Side-chain swaps in a nanobody modelled against an IPExxxVDY family protein

The target is an IPExxxVDY family protein from Bacteroidota, or possibly one domain of it.

Target sequence: MKKVYKLAFEDFDAEEYSLIAIHSGLEAYRLAYFINRELNIRLEKCPKDVAYTVEQGKATFNRYIYEDEVNNAEWNLLENKDTALSTAADTTLFGSSGISVSIYLLPEYKNADYLLKVENAEGVDKAVQLLDGIQHIRAAYTIDTHRLRSKNNLIF

Starting nanobody, numbered sequentially along the chain: QVQLVESGGGPVEAGGSLRLSCAASGRTLSEYNTAWFRQAPGKEREFLSVLSWNGRSSSIADSVKGRFTMSRDPAKITVYLQMNGLKPEDTAVYYCAAAERGIVFGSRPGRGYDDWGQGTQVTVSS

All structures and effects described here are computed predictions, and none rests on a binding experiment.

The first mutant combines Asn33→Leu in CDR1 with Phe105→Ile in CDR3. Asn33 rests against the target's Ile155 and Phe156, while Phe105 only grazes its Tyr52. With these swaps, the nanobody is predicted to bind far less strongly. It has no reliable placement, so neither swap can be singled out, and the starting design remains the template, the best design so far.

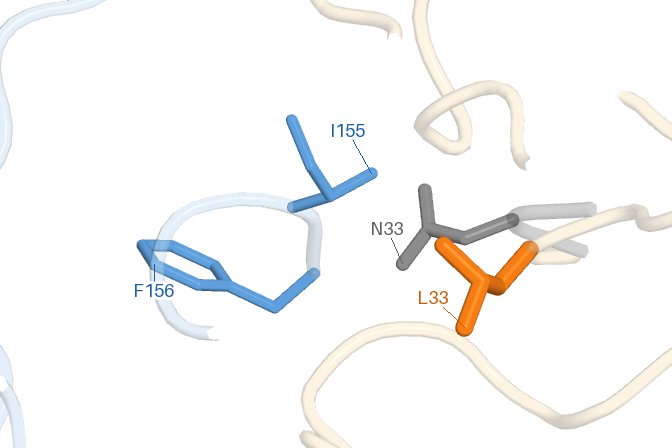
Asn33→Leu beside target Ile155 and Phe156, with the old side chain gray, the new one orange and target residues blue. The close-ups each come from a single predicted structure, whose polar contacts are dashed; a bond that most other predictions lack is treated as absent in the text.

Arg111→Leu replaces a CDR3 residue that has no lasting contact with the target. The resulting mutant outperforms the template in predicted binding. Leu111 settles against target Thr53 and Val54, although binder Arg56 loses its salt bridge to target Glu119. A hydrophobic side chain probably suits these small, branched neighbours better than a flexible, charged one. This mutant becomes the template.

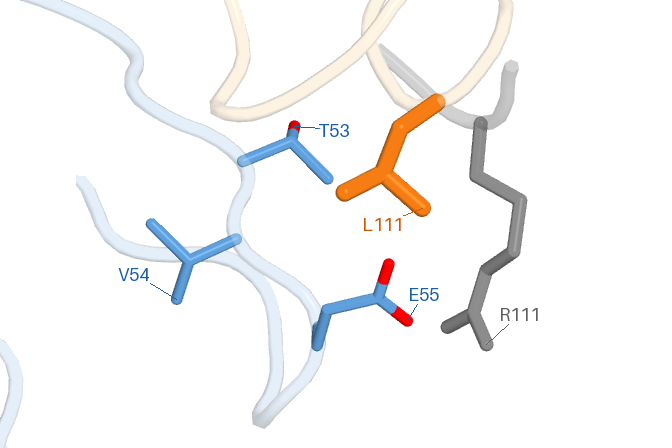
Arg111→Leu near target Thr53, Val54 and Glu55, with the two binders superimposed.

Ser57→Gly in CDR2 comes together with Leu111→Lys and Gly112→Ser in CDR3. Ser57 hydrogen-bonds to target Glu119, Leu111 lies against Thr53 and Val54, and Gly112 brushes Thr53. When these swaps are introduced, modelled binding is weakened, and they are dropped. The nanobody shifts, Gly57 only skims target Glu16 and Ile155, and neither Lys111 nor Ser112 holds a contact. Lysine's behaviour echoes that of arginine at 111, though the lost serine hydrogen bond could matter too.

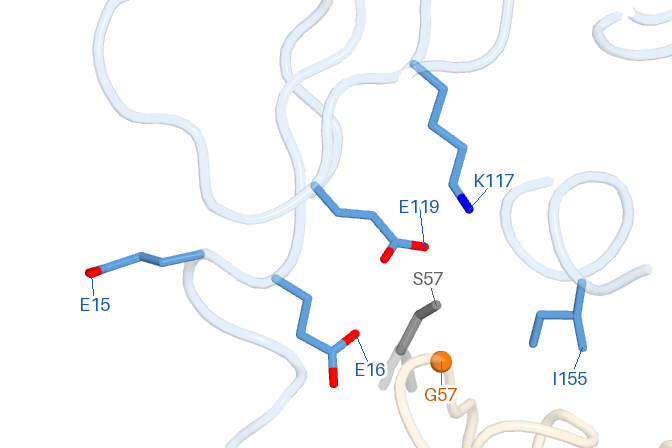
Ser57→Gly with target Glu16, Lys117, Glu119 and Ile155.

Ser59→Gly removes a CDR2 side chain that leans on target Lys151. If the template is edited this way, it is expected to bind less strongly. Gly59 makes only glancing contact with target Asn152 and Ile155, and the salt bridge from binder Asp62 to Lys151 disappears. Some bulk here seems to help seat the nanobody against the target's helix, and the serine stays.

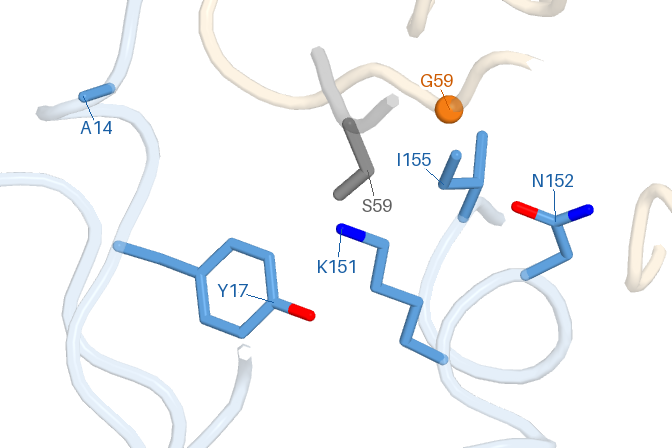
Ser59→Gly with target Lys151, Asn152 and Ile155.

Val104→Met and Ser107→Pro both fall in CDR3. Val104 touches target Tyr52 and Asn153 and forms a backbone hydrogen bond with Ala51, whereas Ser107 scarcely reaches Thr53. The binder carrying both swaps is predicted to surpass the template, and replaces it. Met104 keeps the valine's contacts and extends to target Val50 and Phe61, while Pro107 lies against Tyr52. In CDR2, Asn54 takes over from Ser57 in hydrogen-bonding to target Glu119. Methionine plausibly fills more of a hydrophobic recess and proline may stiffen the loop, but their contributions cannot be separated.

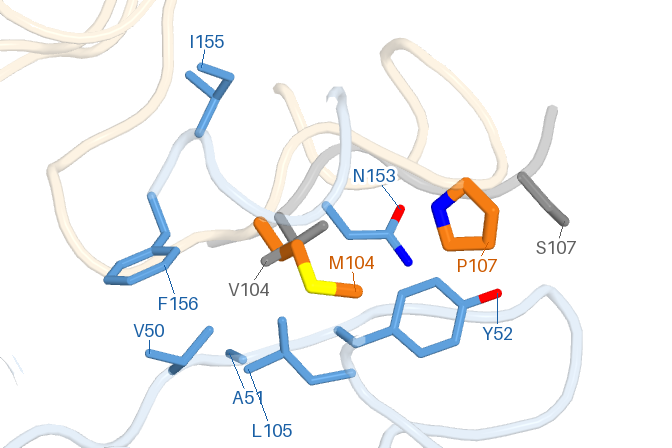
Val104→Met and Ser107→Pro with target Val50, Ala51, Tyr52 and Asn153.

The next mutant pairs Leu51→Phe in CDR2 with Met104→Gln. Leu51 contacts target Phe12, and Met104 sits among Val50, Tyr52, Phe61 and Asn153. With these swaps in the template, computed binding is greatly weakened, and both are discarded. No dependable complex emerges. A polar amide may be ill suited to methionine's largely hydrophobic surroundings, or the larger ring at 51 may disturb CDR2.

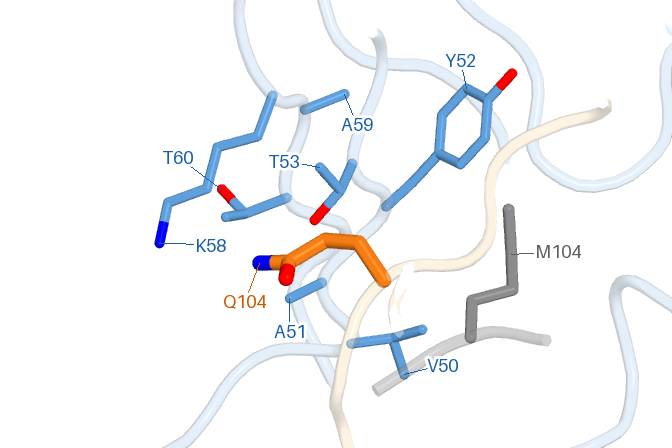
Met104→Gln, overlaid on the template's pose, with target Val50, Ala51 and Tyr52.

Arg56→Val and Ser58→Ala in CDR2 accompany Ile103→Leu in CDR3. Arg56 hydrogen-bonds to target Asn72 and again forms a salt bridge with Glu119. Ser58 lightly touches target Lys151 and Ile155, and Ile103 grazes Ala51, Ile155 and Phe156. So edited, the binder is predicted to bind much less strongly, and the template is retained. The mutant's position is uncertain. Valine cannot reproduce arginine's polar bonds, which makes it the likeliest cause, though it is not tested alone.

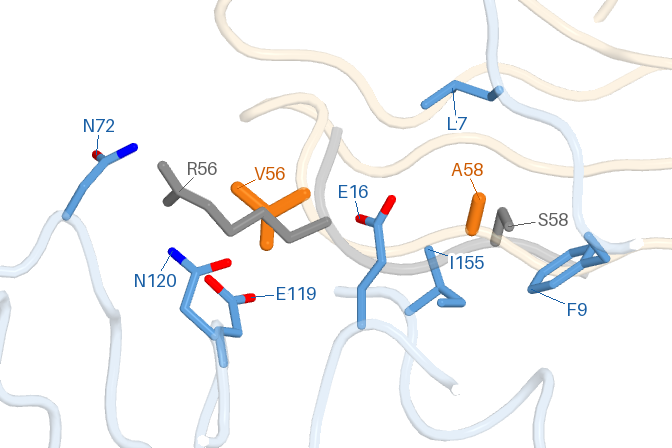
Arg56→Val and Ser58→Ala with target Asn72, Glu119 and Ile155.

Gly102→Glu adds a side chain where the CDR3 backbone hydrogen-bonds to that of target Ala51. This mutant falls far short of the template in predicted binding and is set aside. It yields no trustworthy pose. Glycine may allow a close approach or a backbone conformation that glutamate hinders.

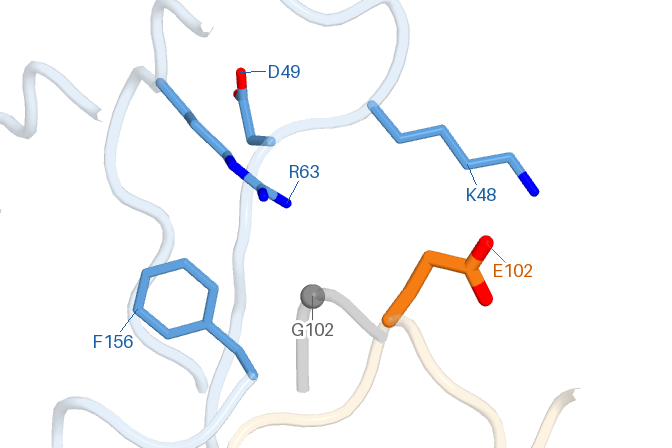
Gly102→Glu with target Lys48, Asp49, Arg63 and Phe156.

Thr34→Val, Ser59→Thr and Gly106→His span all three CDRs. Thr34 has no persistent target contact, Ser59 now hydrogen-bonds to target Asn152, and Gly106 pairs with the backbone of that same residue. When these swaps enter the template, predicted binding improves, and all are carried forward. Thr59 preserves the hydrogen bond while nestling against target Lys151, Asn152 and Ile155. His106 meets Tyr52, Pro107 moves from Tyr52 to Asn152, and Val34 stays clear of the target. A useful role for threonine's extra methyl group would fit the earlier result with glycine at 59, but the gain belongs to the combination.

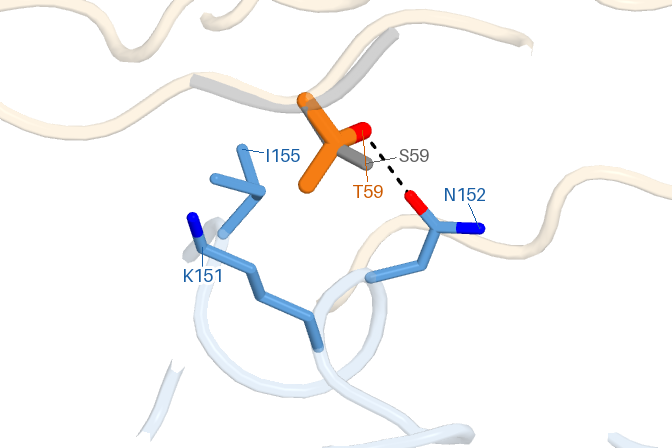
Ser59→Thr with target Lys151, Asn152 and Ile155.

Arg101→Ser shortens a CDR3 residue that now forms salt bridges with target Glu67 and Glu74, while lying near the like charge of Arg63. If the binder takes this swap, it is expected to bind less strongly. Ser101 only brushes target Lys48 and Phe156, and a new hydrogen bond from binder Asn54 to Glu74 evidently does not compensate. Attraction to the glutamates appears to outweigh repulsion from Arg63, and the arginine is kept.

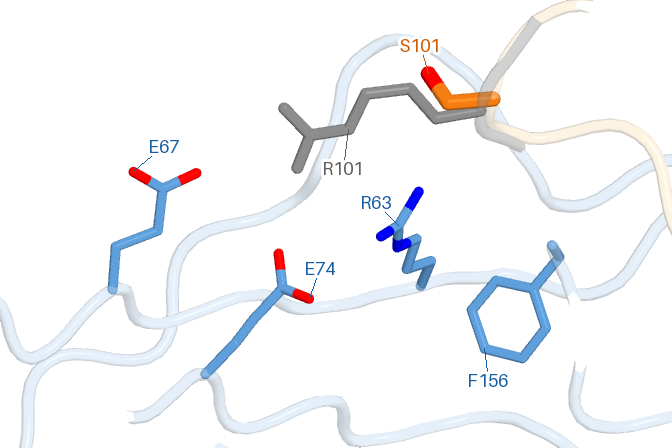
Arg101→Ser with target Arg63, Glu67, Glu74 and Phe156.

Met104→Ile alters a residue that by now reaches target Val50, Tyr52, Phe61, Leu105, Asn153 and Phe156. The isoleucine mutant underperforms the template by a wide margin in modelled binding, so methionine remains. Ile104 retains the backbone bond to Ala51 but no longer reaches Phe61, Leu105 or Phe156, and binder Phe105 loses its backbone bond to target Ile155. Hydrophobicity alone seems insufficient: like the original valine, isoleucine branches near the backbone and lacks methionine's reach.

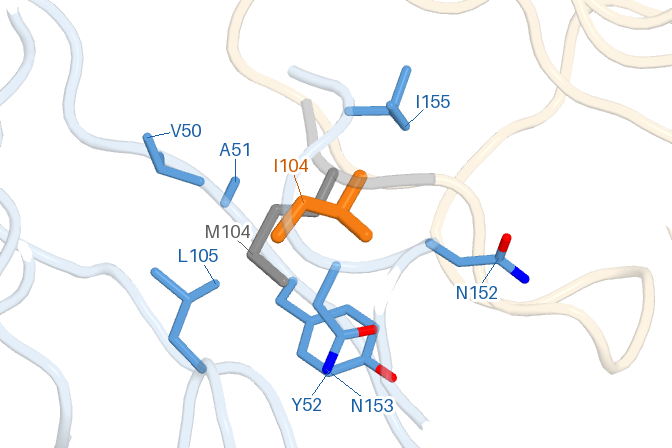
Met104→Ile with target Val50, Tyr52, Leu105, Asn153 and Ile155.

Val50→Trp in CDR2 is paired with Arg108→Gly in CDR3. The binder's Val50 abuts target Ile155, and Arg108 forms a salt bridge with Glu55. When both swaps are made, predicted binding is sharply weakened, and neither is adopted. The mutant finds no well-defined position. Tryptophan may crowd the site and glycine cannot form the salt bridge; either could be responsible.

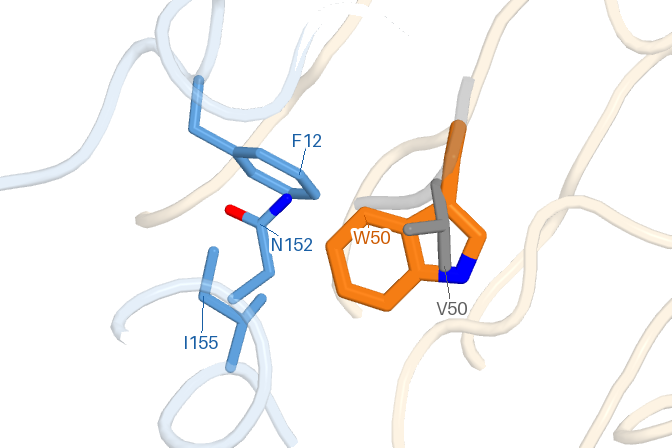
Val50→Trp with target Phe12, Asn152 and Ile155.

Gly102→Phe places an aromatic ring on the residue whose backbone pairs with target Ala51. With this swap, the nanobody is predicted to bind far less strongly, and the template stands. The backbone bond survives and the ring meets target Lys48, but binder Asn33, Ser57 and Thr59 lose contact with Phe156, Tyr17 and Ile155, respectively. Since glutamate also fares poorly here, added bulk or the loss of glycine's flexibility is a likelier explanation than charge.

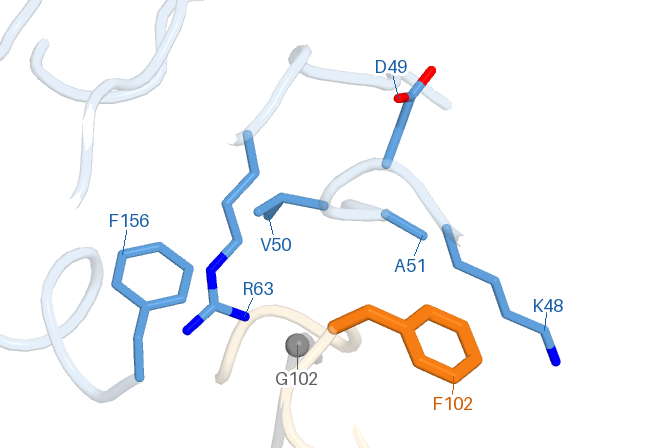
Gly102→Phe with target Lys48, Ala51, Arg63 and Phe156.

Asn54→Tyr and Arg101→Thr change CDR2 and CDR3 together. Asn54 hydrogen-bonds to target Glu119, and Arg101 bridges Glu67 and Glu74. The binder carrying this pair trails far behind the template in computed binding and is not kept. Its placement is unresolved. Threonine, like serine before it, lacks the charge for those salt bridges, and the bulky tyrosine may add to the cost.

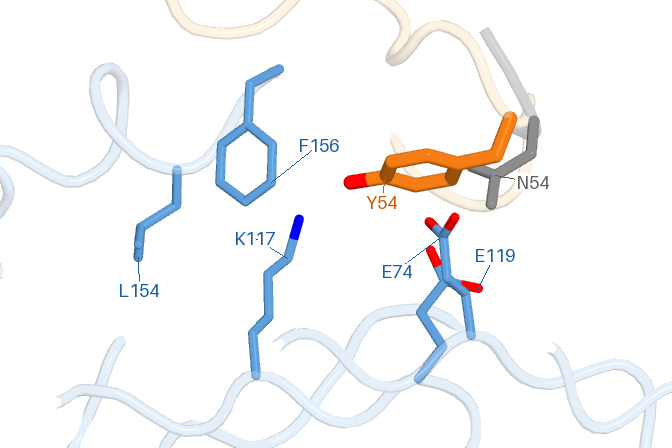
Asn54→Tyr, overlaid on the template's pose, with target Glu74, Lys117 and Glu119.

Ser57→Phe enlarges a CDR2 residue that now touches target Tyr17 and hydrogen-bonds to Lys117. When it is introduced, expected binding is greatly weakened, and the serine is retained. No convincing complex forms. Phenylalanine has no hydroxyl to offer and may be too large, which suggests a preference for a small polar side chain.

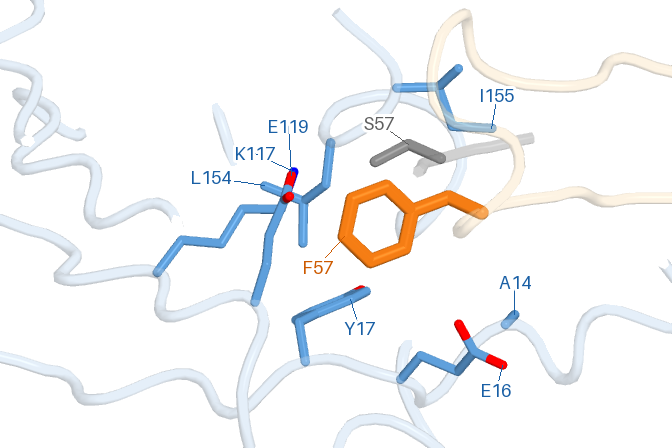
Ser57→Phe with target Tyr17, Lys117 and Glu119.

The best design overall is the ninth mutant, which carries Thr34→Val, Ser59→Thr, Val104→Met, Gly106→His, Ser107→Pro and Arg111→Leu. It is predicted to bind far more strongly than the starting nanobody, and its interface is modelled with confidence.

Final sequence: QVQLVESGGGPVEAGGSLRLSCAASGRTLSEYNVAWFRQAPGKEREFLSVLSWNGRSSTIADSVKGRFTMSRDPAKITVYLQMNGLKPEDTAVYYCAAAERGIMFHPRPGLGYDDWGQGTQVTVSS

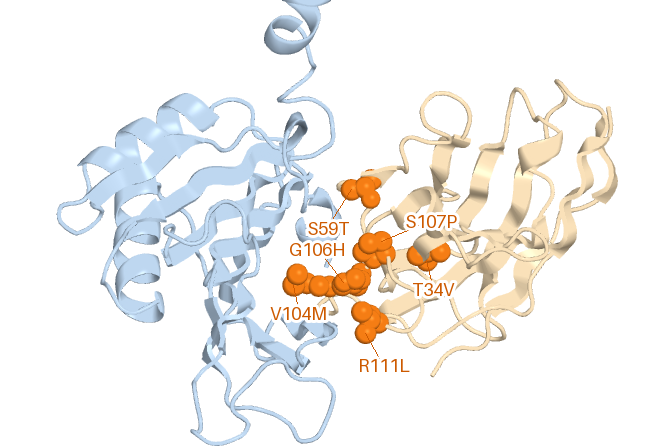
The final complex, with the target pale blue, the binder pale orange and side chains that differ from the start as orange spheres.

The predictions favor a CDR3 whose backbone pairs with target Ala51 and Ile155, with glycine at binder position 102 and a long, unbranched hydrophobic side chain at 104 reaching toward target Phe61, Leu105 and Phe156. They also favor leucine at 111 against target Val54 and, on evidence from combined swaps, histidine at 106 and proline at 107. In CDR2, small hydroxyl-bearing residues appear to suit positions 57 and 59, facing target Lys117 and Asn152.

Around this core, the predictions support arginine at 101 for target Glu67 and Glu74. Binder Asn33, Val50, Asn54, Arg56 and Arg108 also hold contacts worth preserving, although none is changed in isolation, and Glu100 keeps an untested salt bridge to target Lys48. The changes to avoid are bulk at 57 or 102, early branching at 104, glycine at 59, loss of the positive charge at 101 and, probably, a long charged side chain at 111.